# Side-chain swaps in a minibinder for a Nonlabens DUF306 protein

The target is a DUF306 domain-containing protein from Nonlabens: MKTFVSIFLVGFLLISLNSCDETRQVLNTGSRVELNGSYNVTQLNGTTVNNNQTINFNGLGKTVSGNAGCNTYNASFTIETYQLTIGDVALTRKSCPDMKAENDFLAALDKVTSYQKTDGTLNLLDANNNIVIKAAAAN

The starting design is a 72-residue minibinder: WRRRFARWLRENEELLETASPEQIAEGLRIWERRNPPENNVDGLIIEELIRLARTDRRAFRREVRWVIREFA

Modelled complex:
Amino acid sequence: MKTFVSIFLVGFLLISLNSCDETRQVLNTGSRVELNGSYNVTQLNGTTVNNNQTINFNGLGKTVSGNAGCNTYNASFTIETYQLTIGDVALTRKSCPDMKAENDFLAALDKVTSYQKTDGTLNLLDANNNIVIKAAAAN
Amino acid sequence: WRRRFARWLRENEELLETASPEQIAEGLRIWERRNPPENNVDGLIIEELIRLARTDRRAFRREVRWVIREFA
């Protein structure tokens, strides 16, 4: 017999959470919701690219992953008041004829300190507010 | 273990509501890897939540709320 956890009517508790830590948590969660999803890279440093580069943010696990052009990559991320920090990137070790596209993507990713998302377009920005990566939401 | 899981679910209710089933499954497995269950029953709760996220989103939401309440 399968152990089954029954679903019961559970009302949302309307207990007010009125602290500064709660406000930061709402903002940081909102940013993770906004980032969460899959994206296809369309520009690097203002130049249109078509290199099959992808970005997948998992807001629950706080990970970013995808195809860098040749290798797949994985890293952690954190959000603090709209500041996006990408941790150390782990890569597979494939070799491909066109490693320049991958190297350019990873260099751009290393500069990222913030983001903007507008109308399904994700912009990843460096510390000078330059868009280093532009990506379109994948369906 | 159970209190940490309930807190994590509560802290991420909005993402659990809006994320795709695949993202929910990945997030739950990442959390489980970082927080190994102490017994088989607790591990089965994560498997059941993953299954519901893929098959019945209303049941998934009810189960999440129930776990949050019961494991507090």
């Amino acid at each position: 017999m399968k152990t089954f956890v029954s679903i019961f009517l559970v009302g949302f508790l309307l207990i007010s959470l009125n602290s500064c830590d709660e406000t930061r948590q709402v903002l940081n969660t909102g940013s993770r919701v906004e980032l969460n999803g899959s994206y296809n890279v369309t520009q690097l440093n203002g130049t249109t690219v078509n290199n099959n580069q992808t970005i997948n943010f998992n807001g629950l696990g706080k990970t970013v992953s995808g195809n860098a052009g040749c290798n797949t990559y994985n890293a952690s991320f954190t959000i603090e008041t709209y500041q996006l920090t990408i941790g150390d990137v782990a890569l597979t070790r494939k070799s491909c004829p066109d490693m320049k596209a991958e190297n350019d993507f990873l260099a751009a990713l290393d500069k990222v300190t913030s983001y903007q998302k507008t109308d399904g377009t994700l912009n990843l920005l460096d510390a000078n507010n330059n868009i280093v990566i532009k990506a379109a939401a994948a369906n | 273990w159970r209190r940490r899981f309930a807190r994590w679910l509560r802290e991420n209710e909005e993402l659990l509501e809006t994320a795709s089933p695949e993202q929910i499954a990945e997030g739950l497995r990442i959390w489980e890897r970082r927080n190994p269950p102490e017994n088989n029953v607790d591990g089965l709760i994560i498997e059941e939540l993953i299954r519901l996220a893929r098959t019945d989103r209303r049941a998934f939401r009810r189960e999440v709320r129930w776990v949050i309440r019961e494991f507090a």

The target's site combines helical Arg32 and Val33, strand residues Gly37, Asn56, Phe57, Asn58 and Thr63, and loop residues Asn36, Gly59, Leu60 and Gly61. The binder meets it with helices 1 and 2, gathering Trp8, Asn12, Leu15, Leu16 and Ile24 around the target's Leu60. Every structure and every effect on binding described here is computed rather than measured.

## Tyrosine in place of Leu15, phenylalanine in place of Trp66

What happens when the binder takes these aromatic swaps in helices 1 and 4?

Result: The pair is predicted to impair binding relative to the starting design. Leu15 nestles among the target's Arg32, Val33, Asn36, Gly59 and Leu60, while Trp66 has no lasting contact. The candidate cannot be placed reliably on the target. Crowding by tyrosine is plausible, but the swaps are not separated.

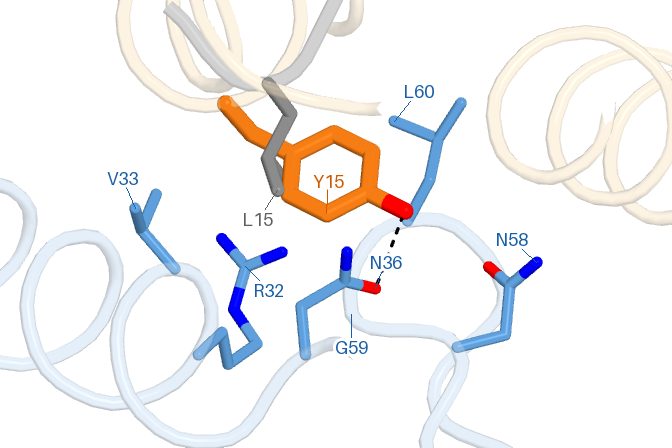
Tyrosine (orange) in place of Leu15 (gray), with target residues including Arg32, Val33 and Leu60 (blue). Dashes in these pictures mark polar contacts in a single prediction; the text goes by what most predictions agree on, which may be fewer bonds.

## Alanine in place of Ile30

How does a much smaller side chain fare here in helix 2?

Result: The swap is predicted to be harmful. Ile30 rests against the target's Gly61, and with alanine the binder's position becomes uncertain. Glycine offers only backbone to lean on, and a lone methyl group probably falls short of it.

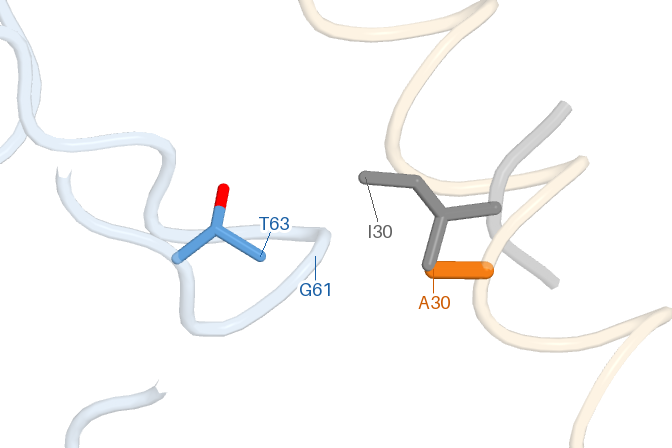
Alanine in place of Ile30, near the target's Gly61 and Thr63.

## Arginine in place of Trp8, aspartate in place of Glu11

What if helix 1 trades a ring for a positive charge and shortens an acid?

Result: Together the swaps are predicted to impair binding. Trp8 covers the target's Leu60, whereas Glu11 only grazes the target's Thr29. No dependable complex emerges afterward, perhaps because arginine replaces a broad nonpolar face poorly, though aspartate may contribute.

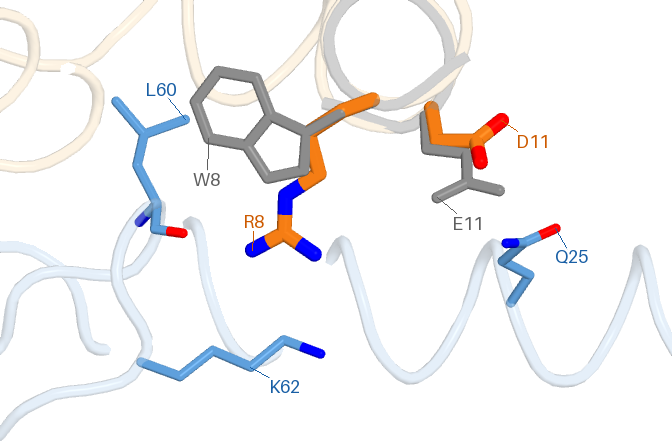
Arginine in place of Trp8 and aspartate in place of Glu11, overlaid on the earlier pose with the target's Gln25, Leu60 and Lys62.

## Leucine in place of Asn12

Does this helix 1 position prefer an amide or a hydrocarbon?

Result: Leucine is predicted to be harmful. Asn12 hydrogen-bonds to the target's Arg32 and touches its Leu60, while the candidate has no clear placement. Leucine is similar in size but has no side-chain oxygen to offer arginine, which suggests that the polar contact matters.

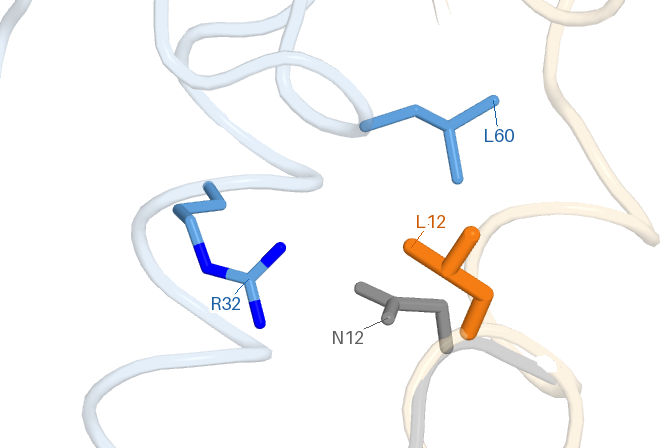
Leucine in place of Asn12, overlaid on the earlier pose with the target's Arg32 and Leu60.

## Arginine in place of Glu48

What does reversing a charge in helix 3 do?

Result: It is predicted to improve binding, and this candidate becomes the best design so far. Neither glutamate nor arginine keeps a steady hold on the target, so the contacts do not explain the gain.

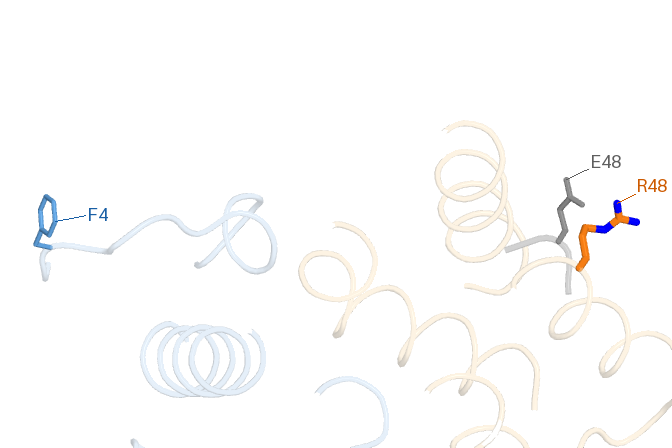
Arginine in place of Glu48, with the target's Phe4.

## Asparagine in place of Gln23

What follows from shortening this helix 2 amide by one carbon?

Result: The swap is predicted to be helpful and is carried forward. Gln23 hydrogen-bonds to the target's Asn36 and Phe57 backbone, and its own backbone bonds to the target's Asn58. Asparagine keeps all of these, adds a bond to the target's Asn56 and packs against Asn58, although the binder's Glu26 loses its bond to Asn58. The shorter amide seems to fit this polar patch more closely.

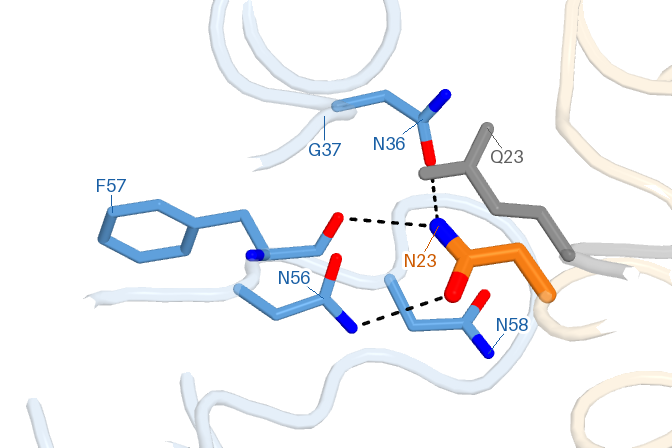
Asparagine in place of Gln23, among the target's Asn36, Gly37, Asn56, Phe57 and Asn58.

## Aspartate in place of Leu15

How does the interface respond to a small acid at this helix 1 position?

Result: Aspartate is predicted to be very harmful. Leucine lies against the target's Val33, Leu60 and their neighbors, and without it no trustworthy arrangement appears. A carboxylate is costly to remove from water, and this snug space probably offers little compensation.

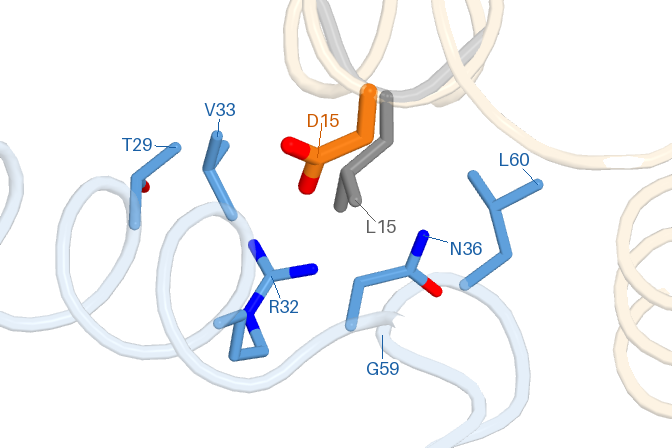
Aspartate in place of Leu15, overlaid on the earlier pose near the target's Arg32, Val33, Asn36 and Leu60.

## Glutamine in place of Ala19, histidine in place of Asn23

What comes of larger polar residues in helix 2 and the loop before it?

Result: The combination is predicted to impair binding severely. Ala19 only brushes the target's Asn36 and Leu60, whereas glutamine packs against and hydrogen-bonds to Asn36. Histidine gives up Asn23's bond to Asn36, keeps the other bonds, and presses against the target's Asn36, Gly37 and Asn58. The binder's Glu26 also gains bonds to the target's Asn56 and Asn58. These plentiful contacts do not explain the loss, though crowding around Asn36 is possible.

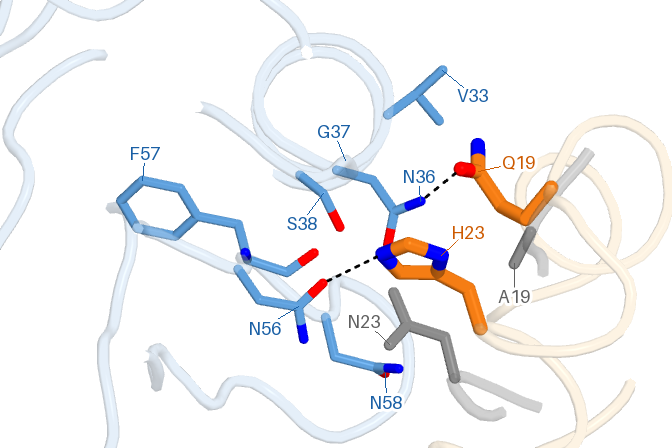
Histidine in place of Asn23 and glutamine in place of Ala19, near the target's Asn36, Gly37, Asn56 and Asn58.

## Phenylalanine in place of Leu15

What if this helix 1 position stays hydrophobic but gains a ring?

Result: The swap is predicted to be very harmful. Leucine's seat between the target's helix and its Leu60 loop gives way to an uncertain placement. Taken with tyrosine and aspartate, this suggests that the space selects for size and shape as well as nonpolar character.

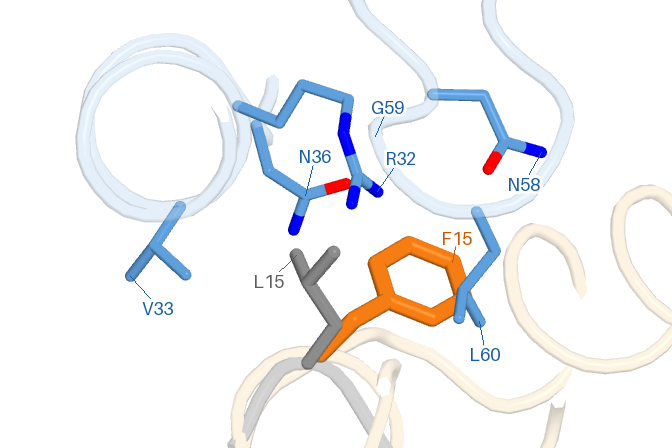
Phenylalanine in place of Leu15, overlaid on the earlier pose near the target's Val33, Asn36, Gly59 and Leu60.

## Valine in place of Thr18, serine in place of Ala19

What is the effect of removing a hydroxyl at the end of helix 1 and adding one in the loop?

Result: The pair is predicted to improve binding, and both swaps join the best design so far. Thr18 has no persistent contact, while valine lightly touches the target's Val33 and Asn36. Serine turns alanine's glancing contact with Asn36 into a hydrogen bond. Glutamine also makes such a bond, so serine's compactness may matter, but neither swap is tested alone.

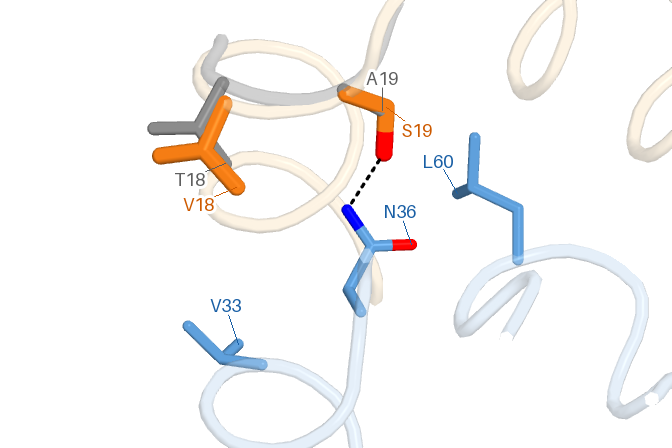
Serine in place of Ala19 and valine in place of Thr18, with the target's Val33, Asn36 and Leu60.

## Valine in place of Trp8, serine in place of Gly27

What happens when helix 1 loses bulk and helix 2 gains a little?

Result: This candidate is predicted to impair binding greatly. Valine loses Trp8's contact with the target's Leu60. Where Gly27 merely skims the surface, serine touches Leu60 and hydrogen-bonds to the target's Asn58 and Gly61 backbone. The binder shifts, however: its Asn12 loses the bond to the target's Arg32, and its Ser19 and Asn23 lose theirs to the target's Asn36. Either swap could drive that movement.

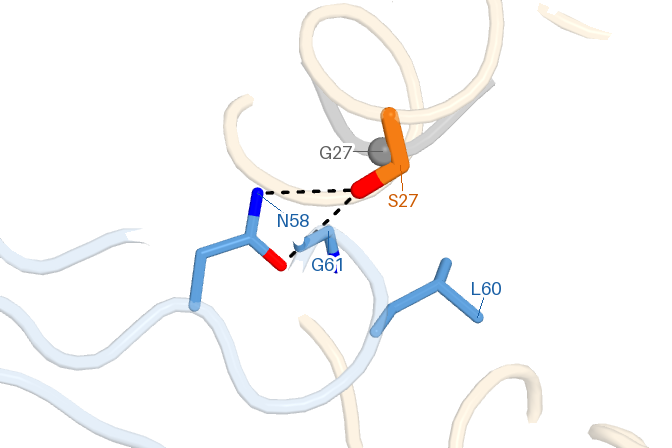
Serine in place of Gly27, beside the target's Asn58, Leu60 and Gly61.

## Lysine in place of Glu26, glycine in place of Arg34

How does helix 2 fare with one charge reversed and another removed?

Result: The swaps are predicted to be very harmful. In the best design so far, Glu26 just reaches the target's Asn58, and Arg34 just reaches its Gly61. The candidate finds no reliable position, which such slight contacts do not explain. Altered charge or glycine's tendency to loosen helices might contribute.

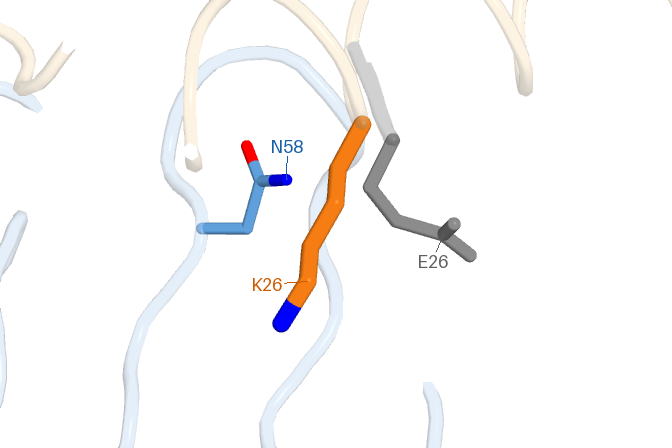
Lysine in place of Glu26, with the target's Asn58.

## Glutamate in place of Asn23

What does an acid do at this helix 2 position?

Result: Glutamate is predicted to impair binding sharply. Asn23 bonds with the target's Asn36, Asn56, Phe57 and Asn58, whereas the candidate's contacts cannot be assigned with confidence. Glutamate is longer and charged, and its side chain cannot donate hydrogen bonds, so it probably mismatches a patch suited to an amide.

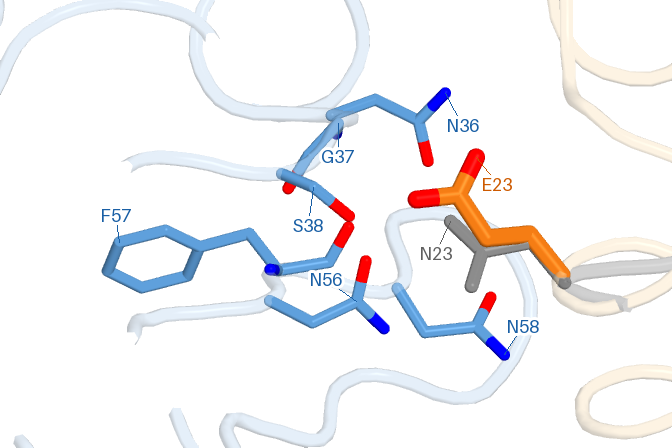
Glutamate in place of Asn23, overlaid on the earlier pose near the target's Asn36, Asn56, Phe57 and Asn58.

## Lysine in place of Glu26

What does this helix 2 charge reversal do with the binder's Arg34 left intact?

Result: Lysine alone is predicted to be very harmful. Glutamate's faint contact with the target's Asn58 again gives way to an unsettled complex, so a large loss does not require glycine at position 34. The cause may be electrostatic, but the contacts do not reveal it.

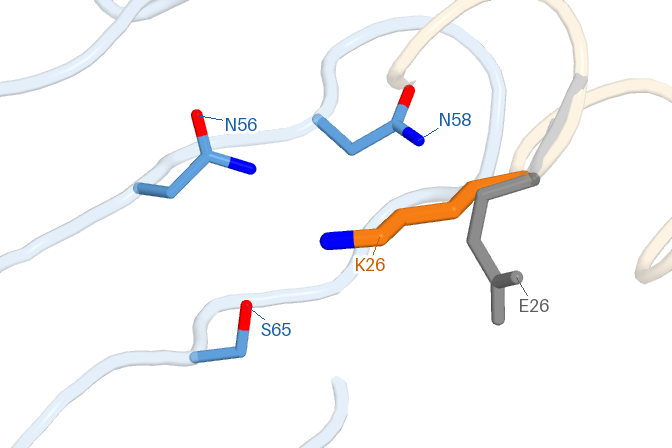
Lysine in place of Glu26, overlaid on the earlier pose with the target's Asn56, Asn58 and Ser65.

## Lysine in place of Gly27

What if a long side chain appears where helix 2 has none?

Result: The swap is predicted to impair binding severely. Gly27 lies close to the target's Asn58, Leu60 and Gly61, and lysine leaves no convincing fit. Together with the shift in the serine-containing candidate, this suggests that glycine lets the helix approach the target's loop.

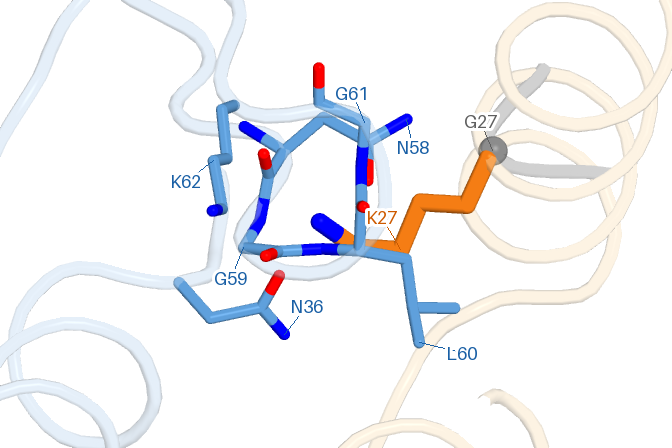
Lysine in place of Gly27, overlaid on the earlier pose near the target's Asn58, Leu60, Gly61 and Lys62.

## Glutamine in place of Asn23, glutamate in place of Arg29

What happens when helix 2 regains its original amide alongside a charge reversal?

Result: The pair is predicted to be harmless but brings no gain, and neither swap is kept. Glutamine loses asparagine's bond to the target's Asn56 and its packing against Asn58, while the binder's Arg34 regains a bond to the target's Gly61 backbone. Position 29 has no stable contact either way. Opposing effects may cancel here.

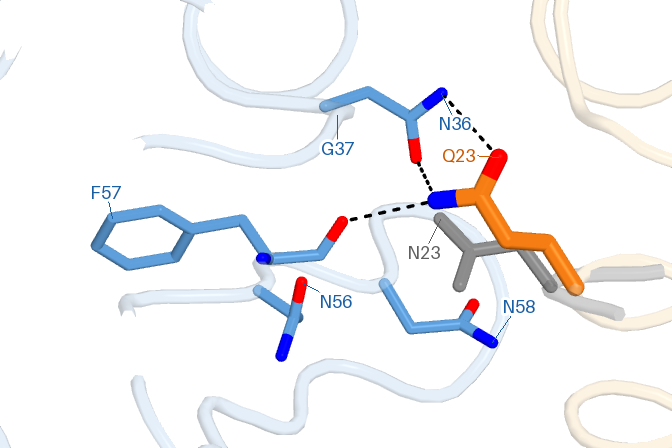
Glutamine in place of Asn23, among the target's Asn36, Gly37, Asn56, Phe57 and Asn58.

## Valine in place of Ile30, glutamine in place of Arg34

How do two shorter side chains fare late in helix 2?

Result: They are predicted to be helpful, and both are carried forward. Valine preserves isoleucine's packing against the target's Gly61, while glutamine drops arginine's marginal contact there. Unlike alanine, valine apparently remains large enough to reach. The contacts do not explain the gain or show which swap supplies it.

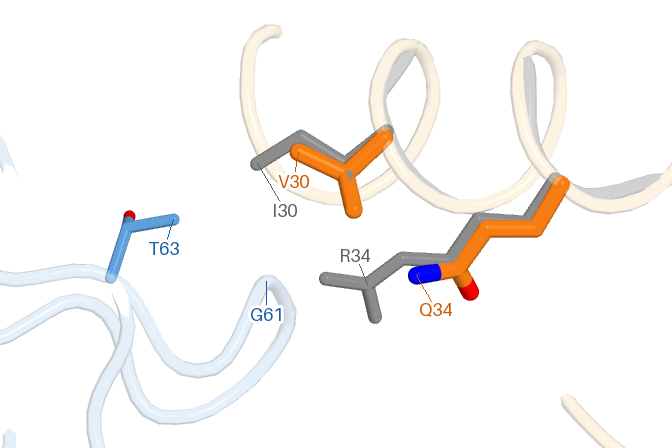
Valine in place of Ile30 and glutamine in place of Arg34, with the target's Gly61 and Thr63.

## Valine in place of Ala6

What does a branched side chain do early in helix 1?

Result: The swap is predicted to be harmless, and the best design so far stays unchanged. Neither residue engages the target consistently, which fits the neutral outcome.

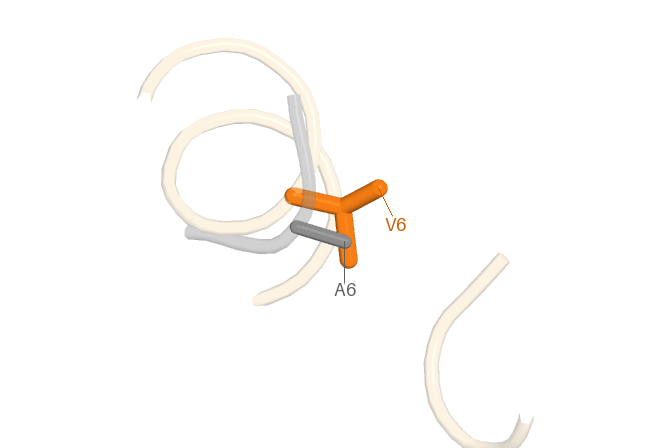
Valine in place of Ala6, with no target residue near enough to draw.

## Threonine in place of Ile50

What follows from making this helix 3 position smaller and more polar?

Result: Threonine is predicted to impair binding and is not kept. Neither side chain has a sustained contact with the target, so the interface offers no explanation. Isoleucine may help hold the binder's own helices together.

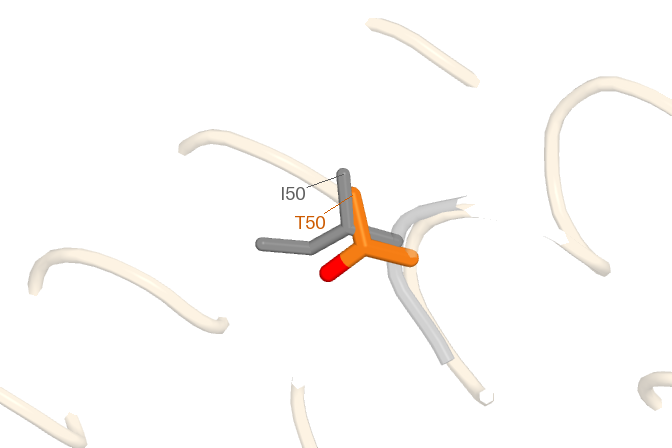
Threonine in place of Ile50, with no target residue near enough to draw.

## What this target wants from a binder

The best design overall is: WRRRFARWLRENEELLEVSSPENIAEGLRVWERQNPPENNVDGLIIERLIRLARTDRRAFRREVRWVIREFA

It carries Val18, Ser19, Asn23, Val30, Gln34 and Arg48. Together these swaps are predicted to improve binding greatly over the start, and the interface is modelled with confidence.

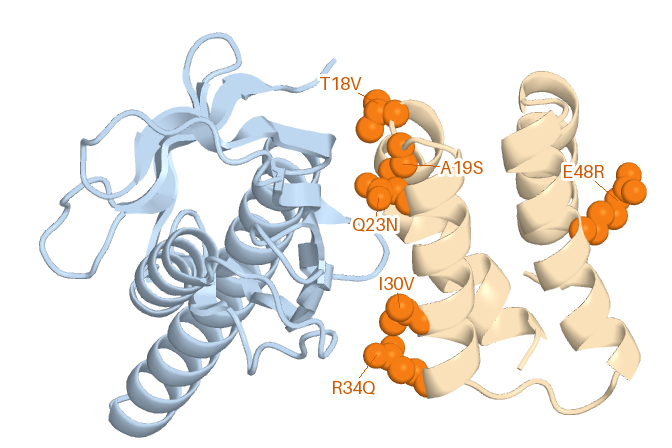
The final complex, with the target pale blue, the binder pale orange and side chains that differ from the start as orange spheres.

The predictions favor a largely hydrophobic collar around the target's Leu60, formed by the binder's Trp8, Leu15, Leu16 and Ile24. Beside it, the binder's Asn12 bonds to the target's Arg32, and its Glu14 rests on the target's Val33. The target's Asn36, Asn56 and Asn58 appear to suit compact, neutral hydrogen-bonding partners, with asparagine at binder position 23 and serine at 19, the latter tested only with Val18. Helix 2 does best with glutamate at 26, glycine at 27 and a branched hydrophobic residue at 30 against the target's Gly61. Away from the interface, the binder's Arg48 and Ile50 are favored.

In the binder, the predictions argue against a ring or an acid at 15, leucine at 12, an acid at 23, lysine at 26 or 27, alanine at 30 and threonine at 50. Replacing Trp8 or putting histidine at 23 also looks risky, though that evidence comes only from paired swaps.